Student: The target is a glyoxylase-like metal-dependent hydrolase (beta-lactamase superfamily II) from Ruminococcus.

Target sequence: MIRSSYMGMINYSYIIIDDSTGKVGIIDPSWNSSDLELFLLNTDYKLDAVLLTHSHMDHVCGVDRLIAEYDASVYISAEEARYYDYRCTGQSVFRDHETIILGSLEINCLVTPGHTKGSTCYLVDGALFTGDTLFIEGCGICFGDGADPYEMYRSVQRLKGLDEDIKVFPAHSYGSSFGKTIRELYKSNIYFSIERMDQFVAFRQRANQNNIFDFK

Starting minibinder: MERDIIINLDDPQELQELHDALDNGRQNEYMHRKVLEKYPDVEGYRAYHVEWKRLGDDKVRARVFFEPQ

The predicted pose of the binder on its target:
């Protein structure tokens, strides 16, 4: 897990390592890739994949630097790439339920719209990387072009139905520890307790005039 | 120590206050204040964790966990 900070915004990027093949993937490279680059320099591991949960700048701003230096494929959902016209060298698109192979690892792509049109969660080896769809404490904001709080509700209901021992790793935190299980989120995340769609959407979609990017 | 309060999902003012606190990373501070309004014995304590449980169509229980300051 790599913590990046720029102008008061804090993002978490994740490194997936297949030790059996030495292949490495990174989820949502942000402003600082120094820890990944140092790791790759000091080992025989190779960066093979960049996995994007969505196309917001704070999740993709590290992509161009990485693809300029490493021979890696960049994965993003077809829905996200098409709607926001996201393009980069070495881009590969996927649809919901497709699998990305990282060495011997199978990474399941769950397209979970709501924060953006084609937001994606990546599931590998009992770890769920949720980007800005699901946080330990809540769910992503649903304003702006392509956002939809009704789709966020449906996406959250889908994620609630996953194996309850799956551990959740979001791109942002409001202070809680990462890697909490779906079972634990049934207690800690109020959006898991708001069963009706209209109540969920009304709660998510309230205007917040305070510091909505106070990530920890 | 723990104290329970009920959040009414039909109360727009209460939901707005909770929503703003949650999105600003201040859920624990907010819940301490709400519990203190009903249970003065949490004065001198700090809220450090909240657990939610649905109680029906329009209510959720907040179980707030406290430790000495």

Tutor: All structures and effects here are computed predictions of the binding interface, not measurements.

Student: The first step swaps binder Pro12 to Asp and Trp52 to Tyr. Pro12 grazes target Arg206, while Trp52 rests on target Ile190 and hydrogen-bonds to Lys187, backbone to backbone. What is the verdict: tighter, looser or the same?

Tutor: Predicted tighter, so this becomes the incumbent, the best design so far. Asp12 forms a salt bridge with Arg206, and Tyr52 keeps the old contacts while adding target Ser188. Charge pairing and a snugger ring may both help.

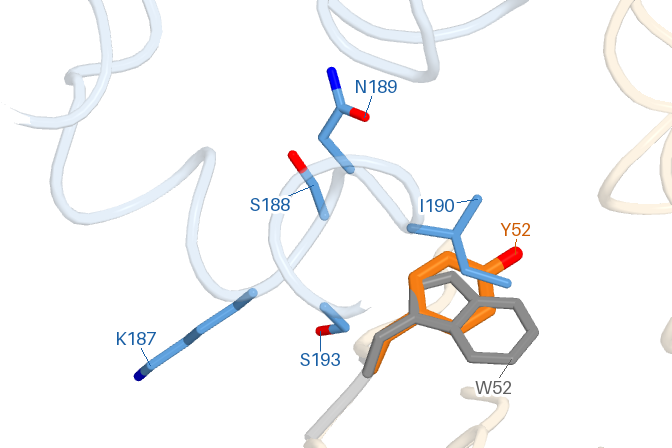
Binder Trp52 to Tyr near target Lys187, Ser188 and Ile190, with the old side chain gray, the new orange and target residues blue. Throughout, dashed lines are the polar contacts of just the one model drawn; the text goes by what most predictions agree on, which may be fewer bonds.

Student: Next, Glu51 to Gly and Tyr52 to Phe. Both lie on the binder's second strand, where Glu51 leans on target Lys187. Tighter or looser than the incumbent?

Tutor: Far looser in the prediction, with no reliable placement. Glycine may loosen the strand, or the tyrosine hydroxyl may matter.

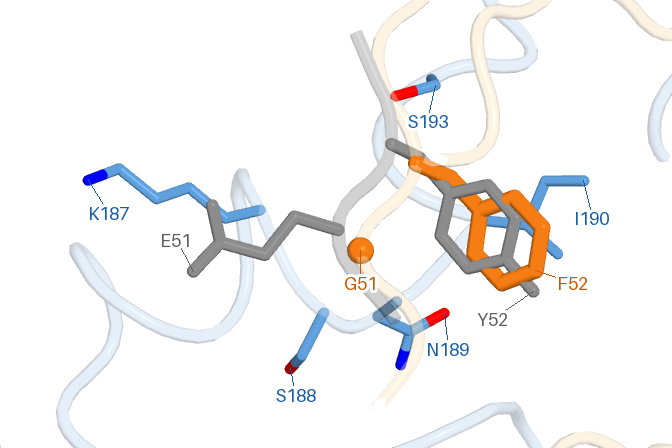
Tyr52 to Phe and Glu51 to Gly, overlaid on the earlier pose, near target Lys187 and Ile190.

Student: Binder Gln16 hydrogen-bonds to target Arg206 and Ala207. His19, also on the first helix, lies against Phe203 and bonds to Arg204 and Arg206. How does Gln16 to Trp with His19 to Glu compare?

Tutor: Its predicted affinity falls short. Glu19 gains a salt bridge with Arg204, but Trp16 only rests on Arg206, and binder Asp12 loses its bridge. The new charge pair apparently cannot replace the lost polar network.

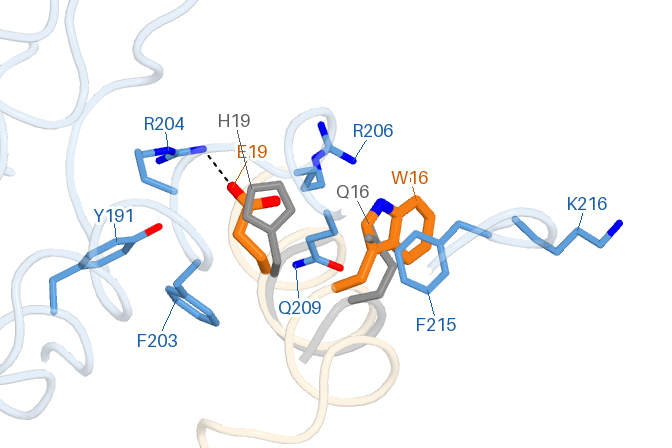
His19 to Glu and Gln16 to Trp near target Phe203, Arg204 and Arg206.

Student: What is the net effect of Asp20 to Tyr and Asn24 to Tyr? Asp20 touches target Asn208 and bonds to the Gln209 backbone; Asn24 brushes Asn208.

Tutor: A predicted net loss. Tyr24 reaches target Asn211 and Ile212, but Tyr20 makes little contact and binder Gln16 loses its hydrogen bonds. Bulky rings may crowd this target loop.

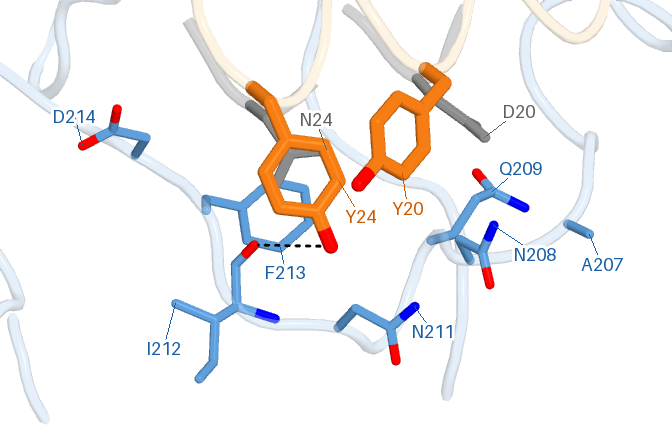
Asp20 to Tyr and Asn24 to Tyr near target Asn208, Gln209 and Asn211.

Student: Does Ala21 to His with Leu22 to Tyr improve or worsen binding? Ala21 skims target Phe213, and Leu22 sits against Phe203.

Tutor: It greatly worsens predicted binding. His21 finds no lasting partner, and Tyr22 trades Phe203 for target Glu137, Ile190 and Tyr191. Despite new hydrogen bonds, the ring may fit less well than leucine.

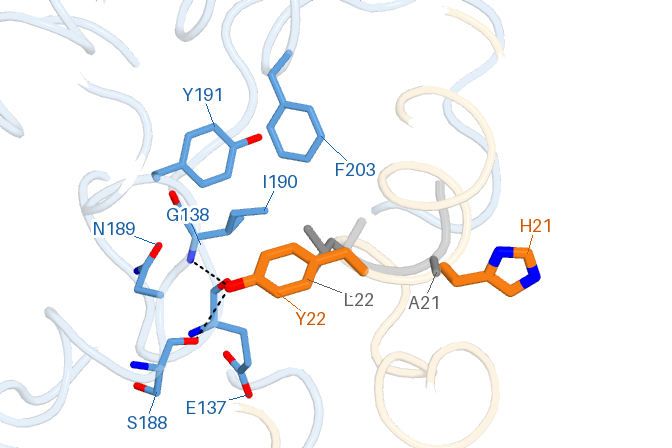
Leu22 to Tyr and Ala21 to His near target Glu137, Ile190 and Phe203.

Student: Your verdict on Gln16 to Trp and His19 to Trp, replacing the binder's hydrogen bonders to target Arg204, Arg206 and Ala207?

Tutor: Predicted far looser, without a dependable pose. Two large rings probably cannot fit where the smaller polar groups do.

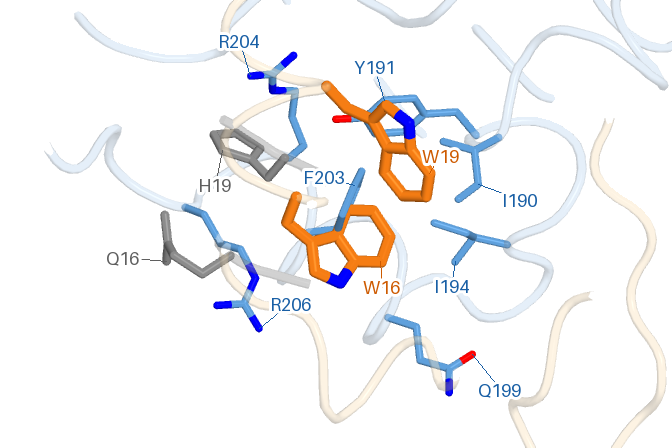
His19 to Trp and Gln16 to Trp, overlaid on the earlier pose, near target Phe203 and Arg206.

Student: Is Gln16 to Lys with Arg26 to Ile tighter or looser? Gln16 bonds to target Arg206 and Ala207; Arg26, on the second helix, has no regular partner.

Tutor: Predicted looser. Ile26 also stays clear of the target, and Lys16 only grazes the old partners. A positive charge beside Arg206 is the likelier culprit.

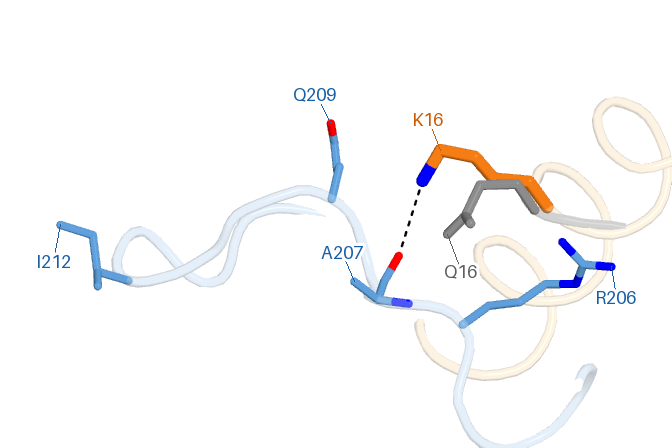
Gln16 to Lys near target Arg206, Ala207 and Gln209.

Student: How does His19 to Trp with Asp23 to Ser compare? His19 hydrogen-bonds to target Arg204, and Asp23 forms a salt bridge with it.

Tutor: It falls far short in the prediction, and the binder docks differently. Trp19 meets target Ile194, Gln199 and Phe203, while Ser23 brushes Ala202. Losing both links to Arg204 may unmoor the helix.

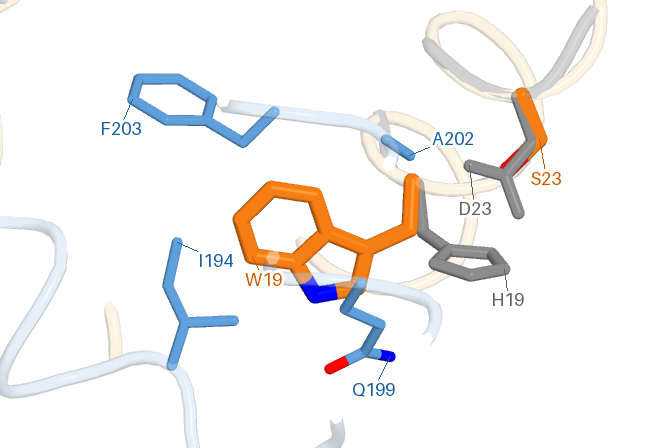
His19 to Trp and Asp23 to Ser, with the old binder overlaid on the new pose, near target Gln199 and Phe203.

Student: What is the net effect of Gln16 to Val and Asp23 to Tyr, at the hydrogen bonds to target Arg206 and Ala207 and the bridge to Arg204?

Tutor: Essentially none is predicted, so the incumbent stays. Val16 makes only glancing contact, but Tyr23 nestles against target Tyr174, Tyr191 and Arg204, bonding to the latter two and the Cys139 backbone. That gain may offset the losses.

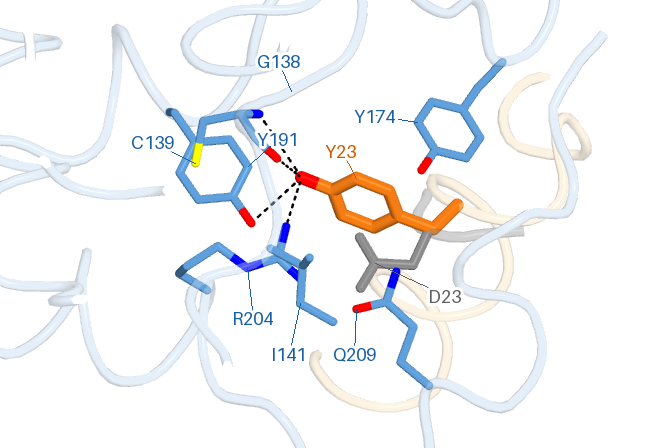
Asp23 to Tyr near target Cys139, Tyr174, Tyr191 and Arg204.

Student: Does Val50 to Ile with Glu51 to Gln help or hurt? Val50 skims target Lys187 and Ser188; Glu51 leans on Lys187.

Tutor: It sharply worsens predicted binding, leaving no trustworthy pose. Attraction between glutamate and lysine may matter, though the contacts hardly explain so large a drop.

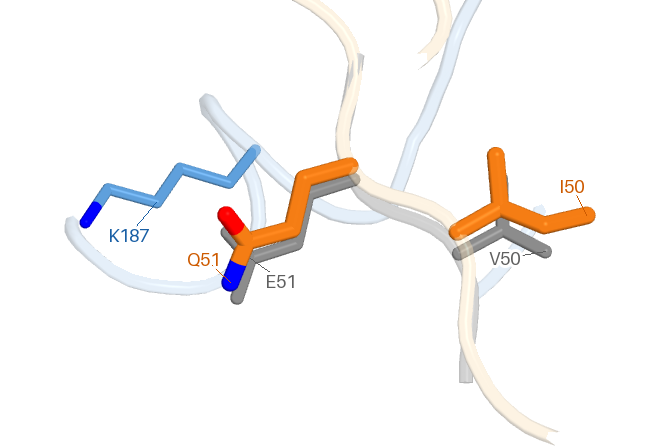
Val50 to Ile and Glu51 to Gln near target Lys187.

Student: Your verdict on Asp23 to Asn and Arg54 to Asn? The old residues form salt bridges with target Arg204 and Glu195, respectively.

Tutor: Predicted tighter, and this is the new incumbent. Asn23 lightly touches target Tyr174, Arg204 and Asp214. Asn54 stays against Glu195 and bonds to the Ser193 backbone. That short link may seat the strand better than a flexible arginine, but neither swap is tested alone.

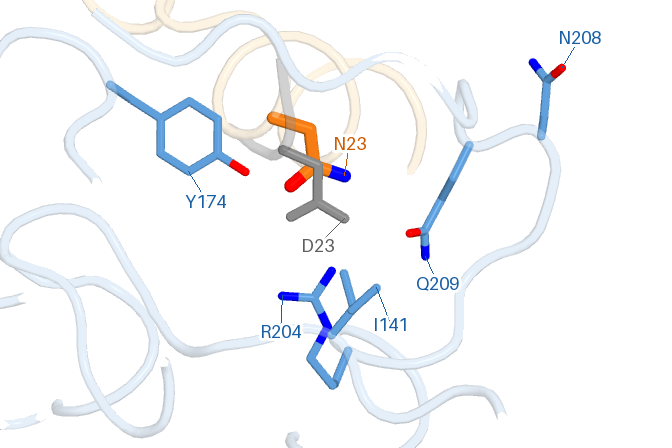
Asp23 to Asn near target Tyr174, Arg204 and Asn208.

Student: Is Leu15 to Val with Glu51 to Trp tighter or looser? Leu15 lies against target Phe203 and Arg206, and Glu51 against Lys187.

Tutor: Predicted far looser, with no settled placement. Valine may be too short to cover Phe203, and the charge beside Lys187 is again missing.

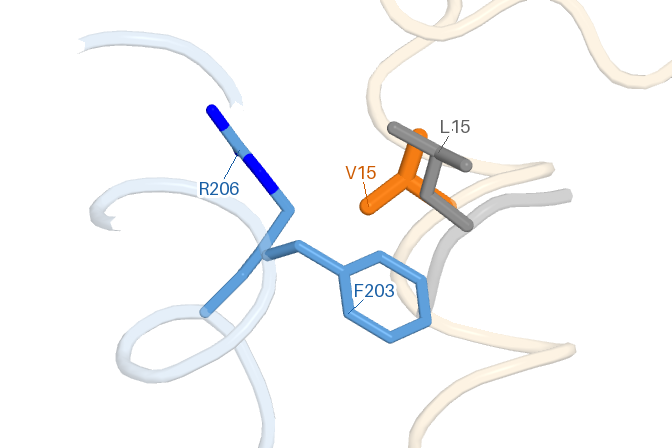
Leu15 to Val near target Phe203 and Arg206.

Student: How does His19 to Leu with Leu22 to Ile compare? Both touch target Phe203, and His19 also bonds to Arg204.

Tutor: It falls far short in the prediction, and its position is uncertain. Leucine cannot make histidine's side-chain hydrogen bond, and isoleucine's earlier branching may spoil the fit.

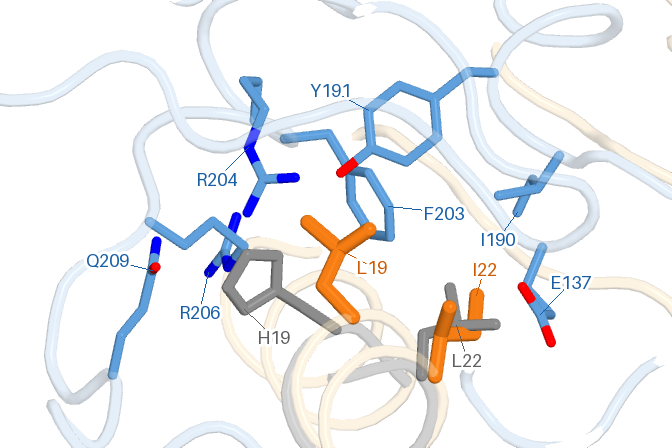
His19 to Leu and Leu22 to Ile, overlaid on the earlier pose, near target Phe203 and Arg204.

Student: What is the net effect of Leu9 to Trp and Leu18 to Asn? Leu9, in a loop, contacts target Ile194 and Gln199; Leu18 contacts Phe203.

Tutor: A large predicted loss. Trp9 keeps its partners and adds Phe203, but Asn18 only brushes Ile190 and Phe203. A polar amide probably suits this greasy patch poorly.

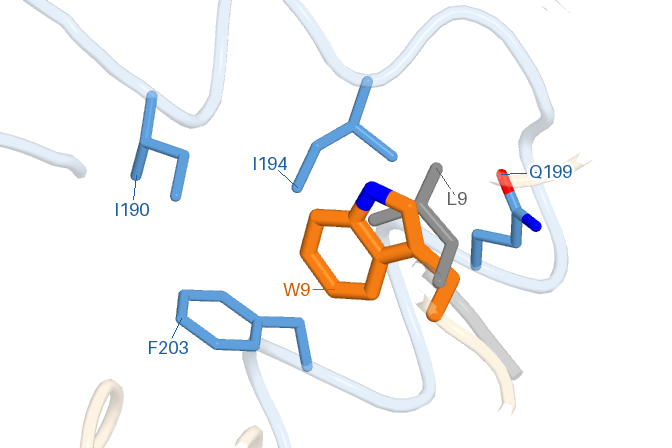
Leu9 to Trp near target Ile194, Gln199 and Phe203.

Student: Does Asn23 to Ala with Tyr52 to Phe improve or worsen binding? Asn23 lightly touches target Tyr174, Arg204 and Asp214; Tyr52 meets Lys187, Ser188 and Ile190.

Tutor: It greatly worsens predicted binding. The binder shifts, and neither new residue holds a contact. Both Phe52 variants fare badly, casting suspicion on the missing hydroxyl, although the contacts show no bond from it.

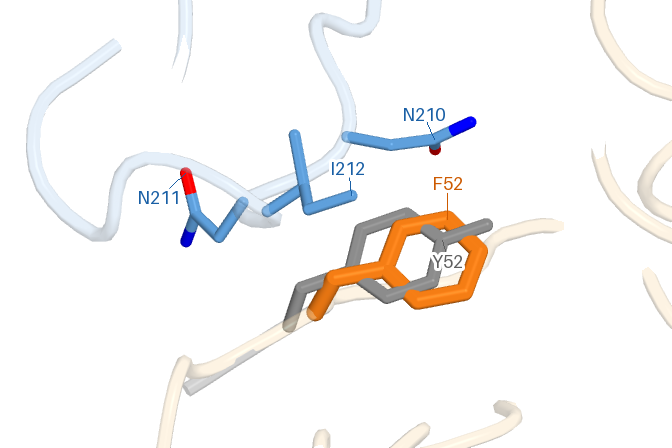
Tyr52 to Phe, with the old binder overlaid on the new pose, near target Asn210, Asn211 and Ile212.

Student: Your verdict on Tyr52 to Gln and Asp58 to Gln? Tyr52 rests on target Ser188 and Ile190. Asp58, in a loop, forms a salt bridge with Arg196 and bonds to Gln199.

Tutor: Predicted far looser, with no convincing pose. Losing the ring, the charge or both could be responsible.

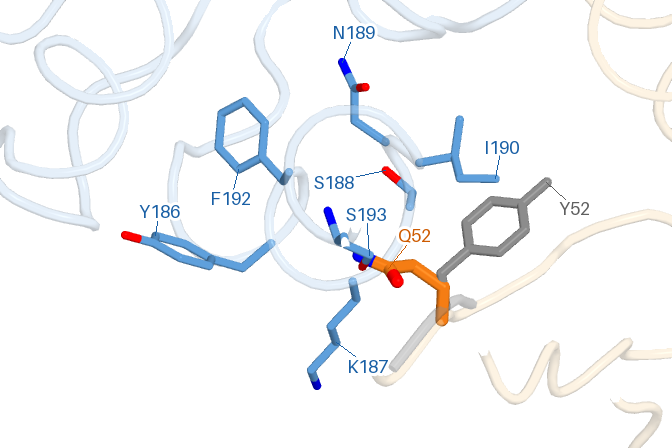
Tyr52 to Gln, overlaid on the earlier pose, near target Lys187, Ser188 and Ile190.

Student: Which design is best overall?

Tutor: The one carrying Pro12 to Asp, Trp52 to Tyr, Asp23 to Asn and Arg54 to Asn. It is predicted to bind far better than the start, with a confidently modelled interface.

Final sequence: MERDIIINLDDDQELQELHDALNNGRQNEYMHRKVLEKYPDVEGYRAYHVEYKNLGDDKVRARVFFEPQ

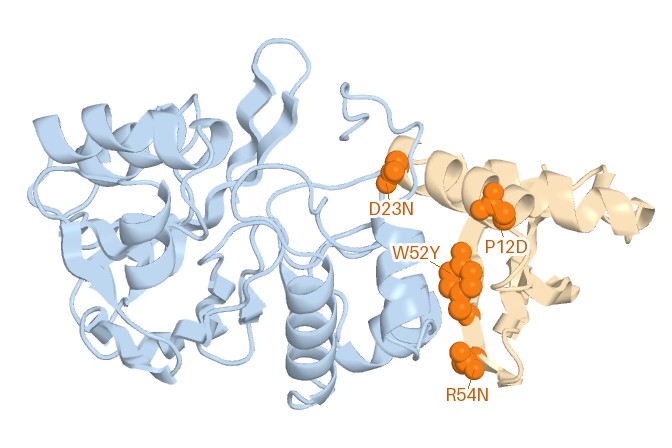
The final complex, with the target pale blue, the binder pale orange and side chains that differ from the start as orange spheres.

Student: What does this target want from a binder?

Tutor: The predictions favor leucines at binder positions 15, 18 and 22 around target Phe203, and Leu9 against Ile194. Binder Asp12, Gln16 and His19 supply polar partners for target Arg204, Arg206 and Ala207. Position 23 needs no charge, accommodating Asn and apparently Tyr.

Along the strand, they favor binder Glu51 beside target Lys187, an aromatic with a polar group at 52, preferably Tyr, and Asn54 reaching the Ser193 backbone. Binder Asp58 then pairs with target Arg196.

They disfavor replacing His19 or Glu51, Trp or Lys at 16, Phe or Gln at 52, tyrosines at 20 and 24, and reshaping the leucines around Phe203. Since the swaps come in pairs, each single-position preference remains an inference.